Mutations in a minibinder directed at a YdhG-like protein

The target was a YdhG-like domain-containing protein from Actinomycetota, and the sequence used may represent a single domain of it. Its binding site consisted mainly of beta strands and adjoining loops, which presented a mixture of aromatic rings, polar side chains and exposed backbone.

Target sequence: MASGRTLGEKEVDDFLGAVPEPQQSTLRELRAMLKKILPDGEEKIHYGVPAIQINGKSIAGYASAKRHCSYYPHSGALLETLADSLTKYDYSKGTLHFPVDKCLPISLVRKLVKARLEQLGVN

Starting minibinder, 89 residues: QLLSDEEKKDRLEAAAEKYIPAFPAKYRPFLEEPFARYRRLRAEDESGEFTQEDAEPFIEIVFYVEEAPPSEPARDFKRRVAAVLLQRQ

Predicted complex (target, then binder):
């Protein structure tokens, strides 16, 4: 095989390997969704957490804490525009929380990613 | 030399105190709310550790800073915050 992991992919792998369960499995599920939605996305660590980028712009980031997982839209305005889809989640303007053991549904992740791409003018 | 957890908290708080007032008035409330959350977390901290919960308000703050017009205060603030958040402990 001619290709291997990028440096960013290795850094995200290492980050996730240090996350305790159940959060690790939940974040790996989110990572897999993001890679499926953004097959050309470049993974890296940005502001200390995993992110997936297109053309150097962060589309989504994620991490875990003791009692939740977090999705970072990398925008202070994006989550409010999707409030009707977020009624059962705890969120601020820049952070969407989800359970340590139950990932966001892929349909919601697609909406979040689509809104970010439209905000940046990327298709 | 790696920063201790307390030094990380001190540097984040100092950066916010120095730079949030330098932003245009219409952006300041969006920076002040997550900073207030950070100060509450720090005041309630019994462990002394710098955790992902401590980092989240500053991740939100830098997102807002990236939406503001470019400026030297914005660049220096982001640099200071990034320097703390990239140290894995």

All structures and outcomes described here were computational predictions, and none was confirmed by experiment.

The starting design met the target chiefly through helix 3. Binder Gln52 and Glu56 hydrogen-bonded to the strand surface around target Tyr72, while binder Glu60, Glu66 and Glu67 reached polar groups in the loops. Helices 3 and 4 together packed around target Tyr47. Each trial was made on, and compared with, the best design so far, termed the current lead.

Trial 1. For the variant with serine in place of Ala82, predicted binding affinity declined sharply. This alanine, in binder helix 4, had rested against target Tyr47, and the variant could not be placed on the target with confidence. A hydroxyl group may have been poorly suited to a position facing the aromatic ring. The starting design remained the current lead.

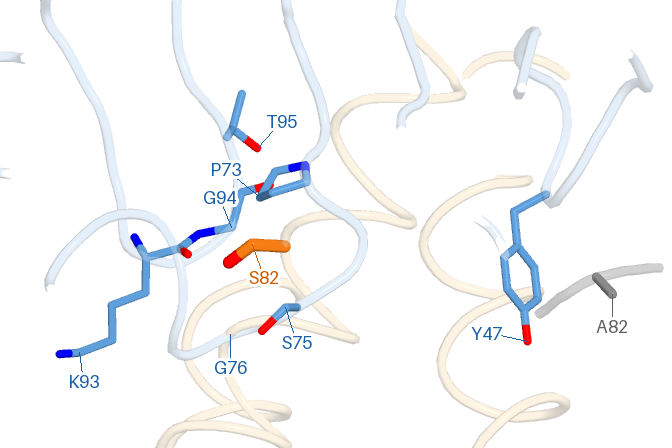
Serine (orange) in place of binder Ala82 (gray), laid onto the earlier design's pose, with target residues including Tyr47, Pro73 and Ser75 in blue. Only one of the repeated predictions is pictured each time, with dashes for its possible hydrogen bonds; only those that persist from model to model count as bonds in the text.

Trial 2. Our calculations indicated that tryptophan in place of Arg37 strongly disfavored complex formation. The arginine, in helix 2, had only grazed target Ser92, yet no reliable binding arrangement emerged for the variant. So slight a contact did not explain the loss, although a rigid indole might have crowded the interface or disturbed the binder's own fold. Arg37 was kept.

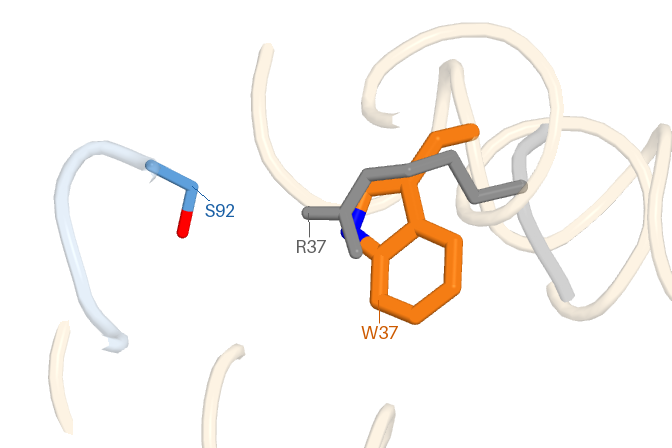
Tryptophan in place of binder Arg37, overlaid on the earlier design's pose, with target Ser92.

Trial 3. Checked in silico, aspartate in place of Ala82 looked like a severe downgrade. Where alanine had offered a methyl group to target Tyr47, aspartate introduced a charge, and the binder's position became uncertain. Together with the serine result, this suggested that the location tolerated polar groups poorly, perhaps because they are costly to remove from water. Ala82 was retained.

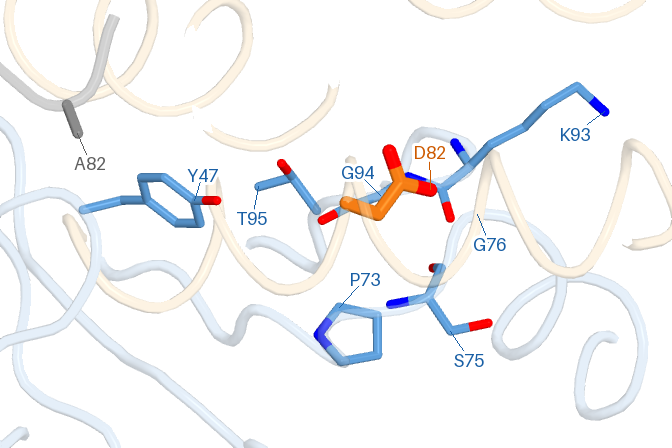
Aspartate in place of binder Ala82, overlaid on the earlier design's pose, with target residues including Tyr47, Pro73 and Ser75.

Trial 4. With leucine in place of Val62, predicted affinity improved. Both side chains packed from helix 3 against target Tyr47, but the longer leucine may have fitted the ring better. Nearby, binder Phe63 gained contact with target Ser75 and Gly94, and binder Tyr64 formed a hydrogen bond to the backbone of target Gly76. Binder Ala82 lost its contact with Tyr47, and binder Glu53 its bond to the backbone of target Lys66. This variant became the current lead.

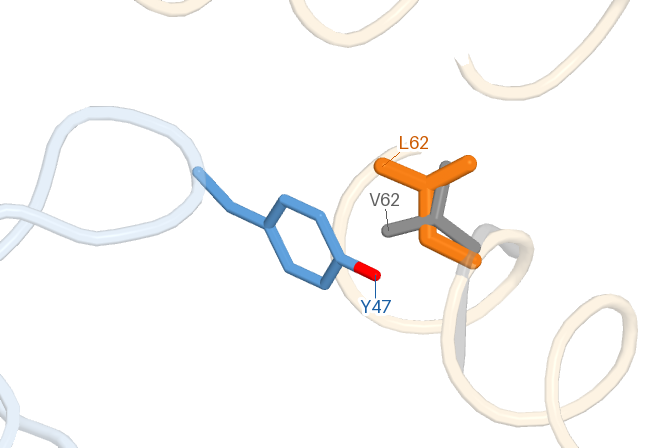
Leucine in place of binder Val62, with target Tyr47.

Trial 5. Calculations indicated that methionine in place of Glu60, together with aspartate in place of Tyr64, strongly disfavored association. In helix 3, Glu60 had hydrogen-bonded to target Ser92 and Thr95, while Tyr64 had lain against target Gly76 and Lys93 and bonded to the Gly76 backbone. No dependable complex was obtained, and the effects of the two mutations could not be separated. Neither was carried forward.

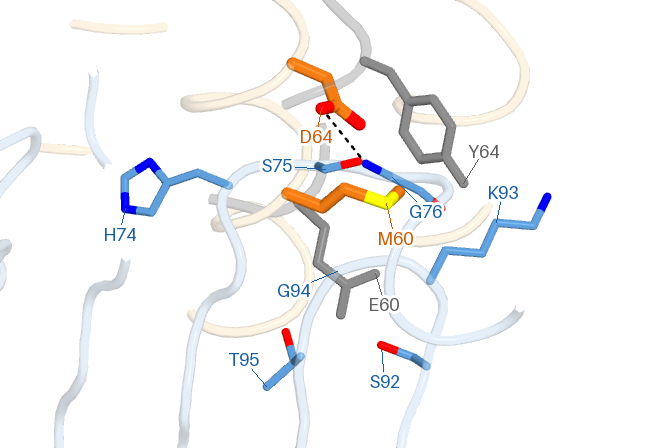
Methionine and aspartate in place of binder Glu60 and Tyr64, with target residues including Gly76, Ser92, Lys93 and Thr95.

Trial 6. In silico, tyrosine in place of Glu53 with histidine in place of Glu60 appeared to be a major step down. Binder Glu53 had touched target Ala65, and Glu60 had engaged the hydroxyl groups of target Ser92 and Thr95. The variant had no well-defined placement. Either ring may have fitted poorly where a flexible acid had been, and the pair was set aside.

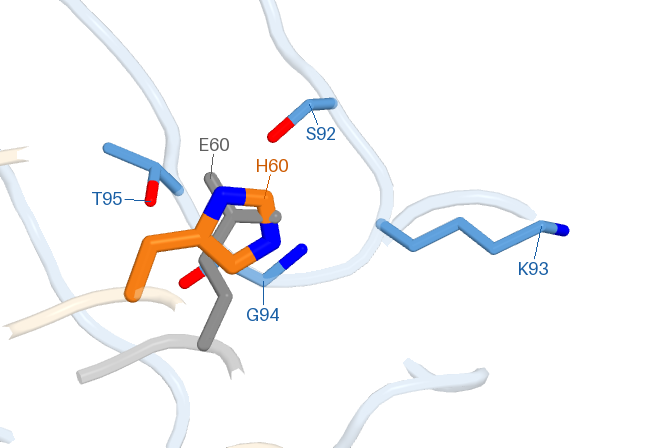
Histidine in place of binder Glu60, with target Ser92, Lys93, Gly94 and Thr95.

Trial 7. For the variant with isoleucine in place of Tyr64, computed affinity fell steeply. Isoleucine could not reproduce the tyrosine's side-chain hydrogen bonding, and no trustworthy arrangement on the target was found. The contacts of Tyr64 with target Gly76 and Lys93 may therefore have mattered in this particular sequence. The current lead was unchanged.

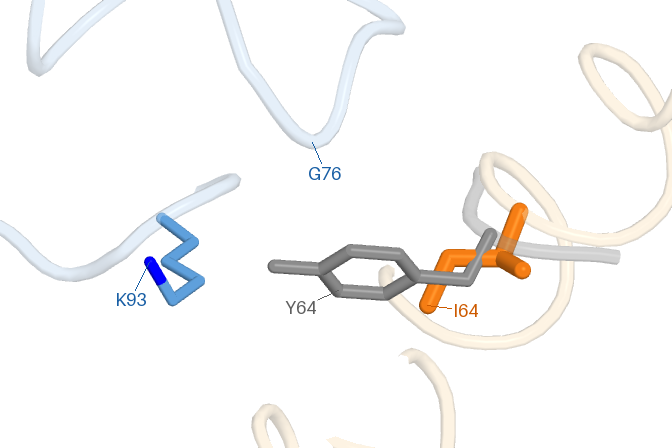
Isoleucine in place of binder Tyr64, with target Gly76 and Lys93.

Trial 8. Our calculations indicated that methionine in place of Phe63, combined with isoleucine in place of Tyr64, greatly disfavored complex formation. The Phe63 ring had sat among target Tyr47, Tyr72, His74, Ser75 and Gly94, whereas the variant's binding mode was unresolved. Because the isoleucine alone had already caused a large loss, the trial said little about methionine. Both mutations were dropped.

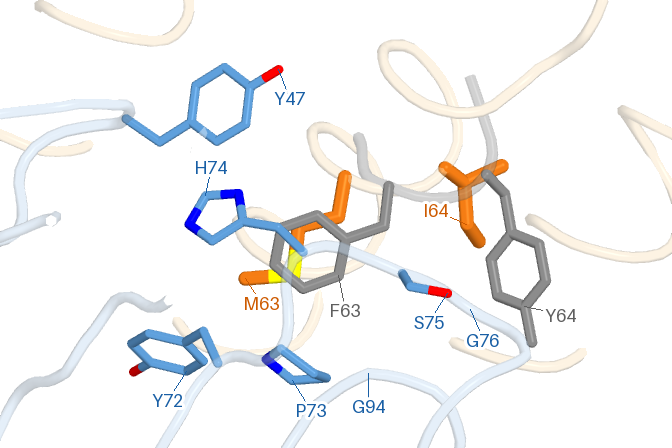
Methionine and isoleucine in place of binder Phe63 and Tyr64, with target residues including Tyr47, Tyr72, His74 and Gly76.

Trial 9. Examined in silico, aspartate in place of Phe30 looked like an upgrade. The phenylalanine, in helix 2, had merely brushed target Lys93, whereas aspartate formed a salt bridge with it. Exchanging an underused hydrophobic ring for a complementary charge probably accounted for the gain, despite the loss of a hydrogen bond from binder Arg88 to the backbone of target Gly48. Asp30 joined Leu62 in the current lead.

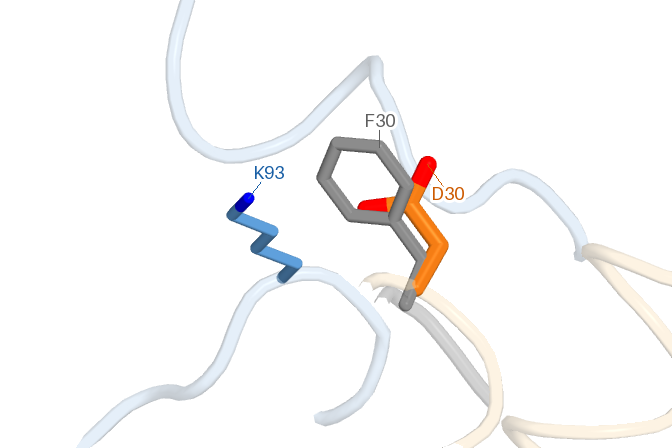
Aspartate in place of binder Phe30, with target Lys93.

Trial 10. With glutamate in place of Ala36 and methionine in place of Gln52, predicted affinity declined. Position 36, in helix 2, made no persistent target contact in either form. In helix 3, methionine kept the glutamine's packing against target Ala63 and Ser64 and added Val49 and Ala65, but gave up the hydrogen bond to target Tyr72. The bond from binder Tyr64 to target Gly76 also disappeared. Extra packing may not have repaid these polar losses, although an effect of Glu36 could not be excluded. Neither mutation was kept.

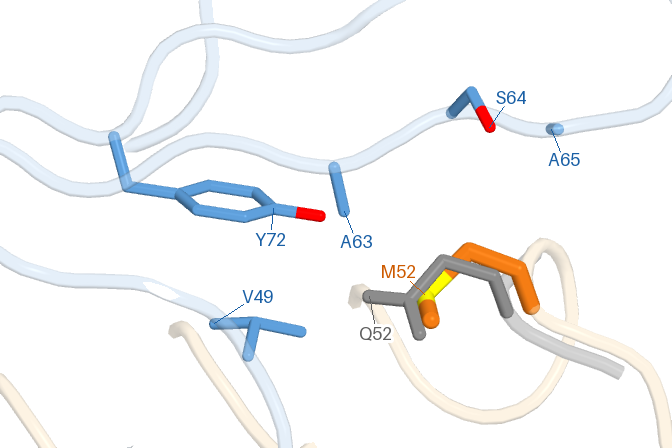
Methionine in place of binder Gln52, with target Val49, Ala63, Ser64, Ala65 and Tyr72.

Trial 11. Calculations indicated that leucine in place of Ile59, with serine in place of Glu60, was roughly neutral toward complex formation. Leucine preserved packing against target Tyr72 and also reached Tyr47. Serine bonded to the backbone of target Lys93, replacing the glutamate's bond to Ser92, and binder Glu33 gained a salt bridge with that lysine. These exchanges may have offset one another, and the current lead stayed as it was.

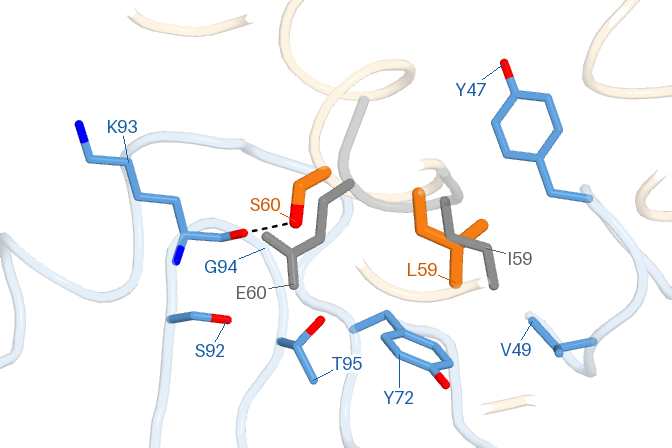
Leucine and serine in place of binder Ile59 and Glu60, with target residues including Tyr47, Tyr72, Ser92 and Lys93.

Trial 12. Checked in silico, tyrosine in place of Phe63 looked like a downgrade. The new ring still met target His74, Ser75 and Gly94 but no longer contacted Tyr47 or Tyr72. The added hydroxyl may have been hard to accommodate, shifting the ring away from these aromatic partners. Phe63 was retained.

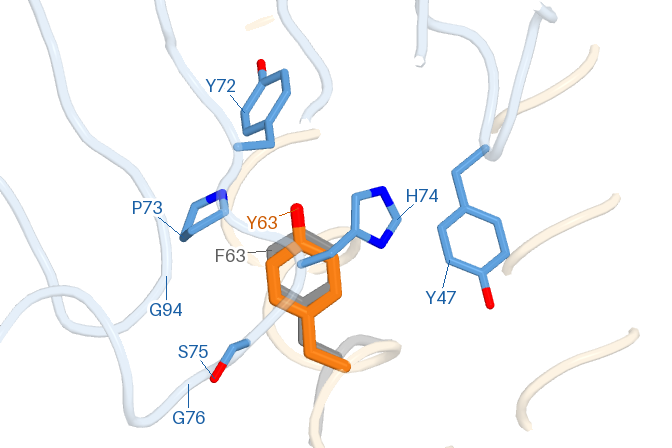
Tyrosine in place of binder Phe63, with target residues including Tyr47, Tyr72, His74 and Gly94.

Trial 13. For the variant with arginine in place of Gln52 and glutamate in place of Phe63, modelled affinity dropped sharply. Arginine reached target Phe15 but lacked the glutamine's hydrogen bond to Tyr72. Glutamate touched target His74 and bonded to its backbone, while forfeiting the rest of the phenyl ring's packing. Either loss could have contributed, and the variant was not carried forward.

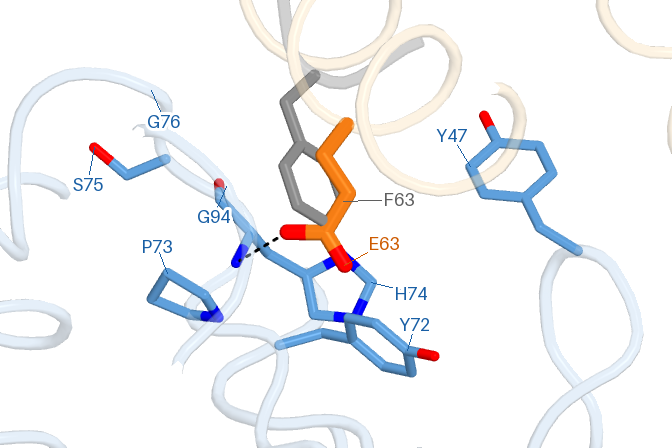
Glutamate in place of binder Phe63, with target residues including Tyr47, Tyr72 and His74.

Trial 14. Our calculations indicated that arginine in place of Gln52, on its own, strongly disfavored complex formation. It lay against target Phe15, abandoning the packing on Ala63 and Ser64 and the hydrogen bond to Tyr72. Binder Tyr64 also lost its bond to target Gly76. The long, charged side chain apparently could not occupy the glutamine's niche. Since this mutation sufficed for a large loss, the role of Glu63 in the preceding trial remained unknown. Gln52 was kept.

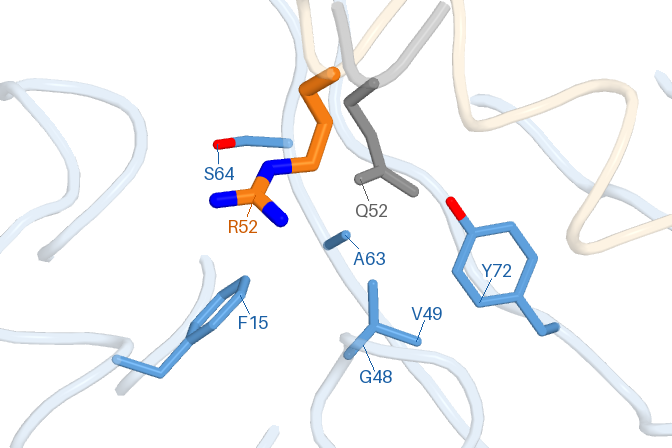
Arginine in place of binder Gln52, with target residues including Phe15, Ala63, Ser64 and Tyr72.

Trial 15. In silico, leucine in place of Arg37 with histidine in place of Glu56 appeared to be a large setback. Leucine lost the arginine's marginal contact with target Ser92. Glu56 had hydrogen-bonded to target Ser70, Tyr72 and His97, whereas histidine lay along Ala63, Ser64 and Ala65 and bonded to the Ser64 backbone. Binder Gln52 also lost its bond to Tyr72. Disruption of this polar network was a plausible cause, but neither mutation was tested alone. Both were discarded.

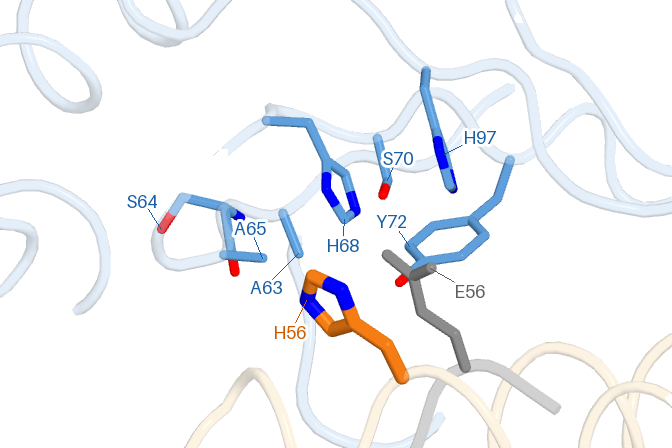
Histidine in place of binder Glu56, with target residues including Ser64, Ser70, Tyr72 and His97.

Trial 16. With isoleucine in place of Tyr64 and serine in place of Leu86, predicted affinity improved. Isoleucine only skimmed target Gly76, without the tyrosine's hydrogen bond, and position 86 in helix 4 stayed in marginal contact with target Gly48. Elsewhere, binder Asp30 added packing against target Lys93, and binder Glu56 gained a bond to target His68 and contact with Thr95. Contacts at the mutated positions did not explain the gain. Isoleucine had fared very poorly in trial 7, so its effect seemed to depend on Asp30, Ser86 or both. The two mutations were carried forward together.

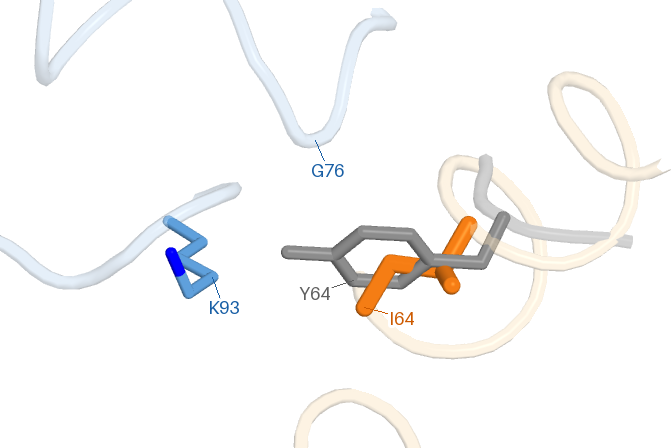
Isoleucine in place of binder Tyr64, shown with target Gly76 and Lys93.

The best design overall was that of trial 16, which carried Asp30, Leu62, Ile64 and Ser86. It ranked far above the starting design, and its interface was predicted with confidence.

Final sequence: QLLSDEEKKDRLEAAAEKYIPAFPAKYRPDLEEPFARYRRLRAEDESGEFTQEDAEPFIEILFIVEEAPPSEPARDFKRRVAAVLSQRQ

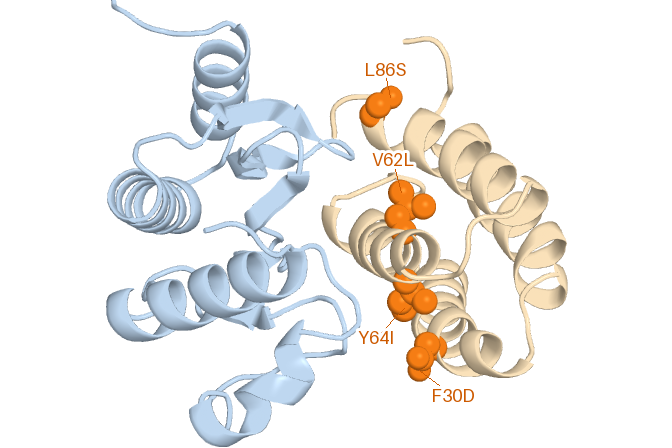
The whole final complex, with the target in pale blue, the binder in pale orange and the side chains that differ from the start as orange spheres.

Taken together, the predictions favored a binder whose helix 3 combined precise hydrogen bonding with hydrophobic packing. They favored glutamine at position 52, bonded to target Tyr72, and glutamate at 56, engaging target His68, Ser70, Tyr72 and His97, although the latter was never varied alone. Phenylalanine was preferred at 63, against target Tyr47 and Tyr72, with leucine at 62 and a small nonpolar residue at 82 beside Tyr47. On helix 2, an acidic residue at 30 complemented target Lys93. Binder Glu66 and Leu85 also contacted Tyr47, and Glu67 bonded to target Ser75 and Gly76, but these positions went untested.

Binder positions 59 and 60 accepted leucine and serine as a pair, while isoleucine at 64 was favored only in the design that also held Asp30 and Ser86. The predictions argued against polar residues at 82, arginine at 52, tyrosine at 63 and tryptophan at 37, and, less directly, against methionine at 52 and methionine or histidine at 60.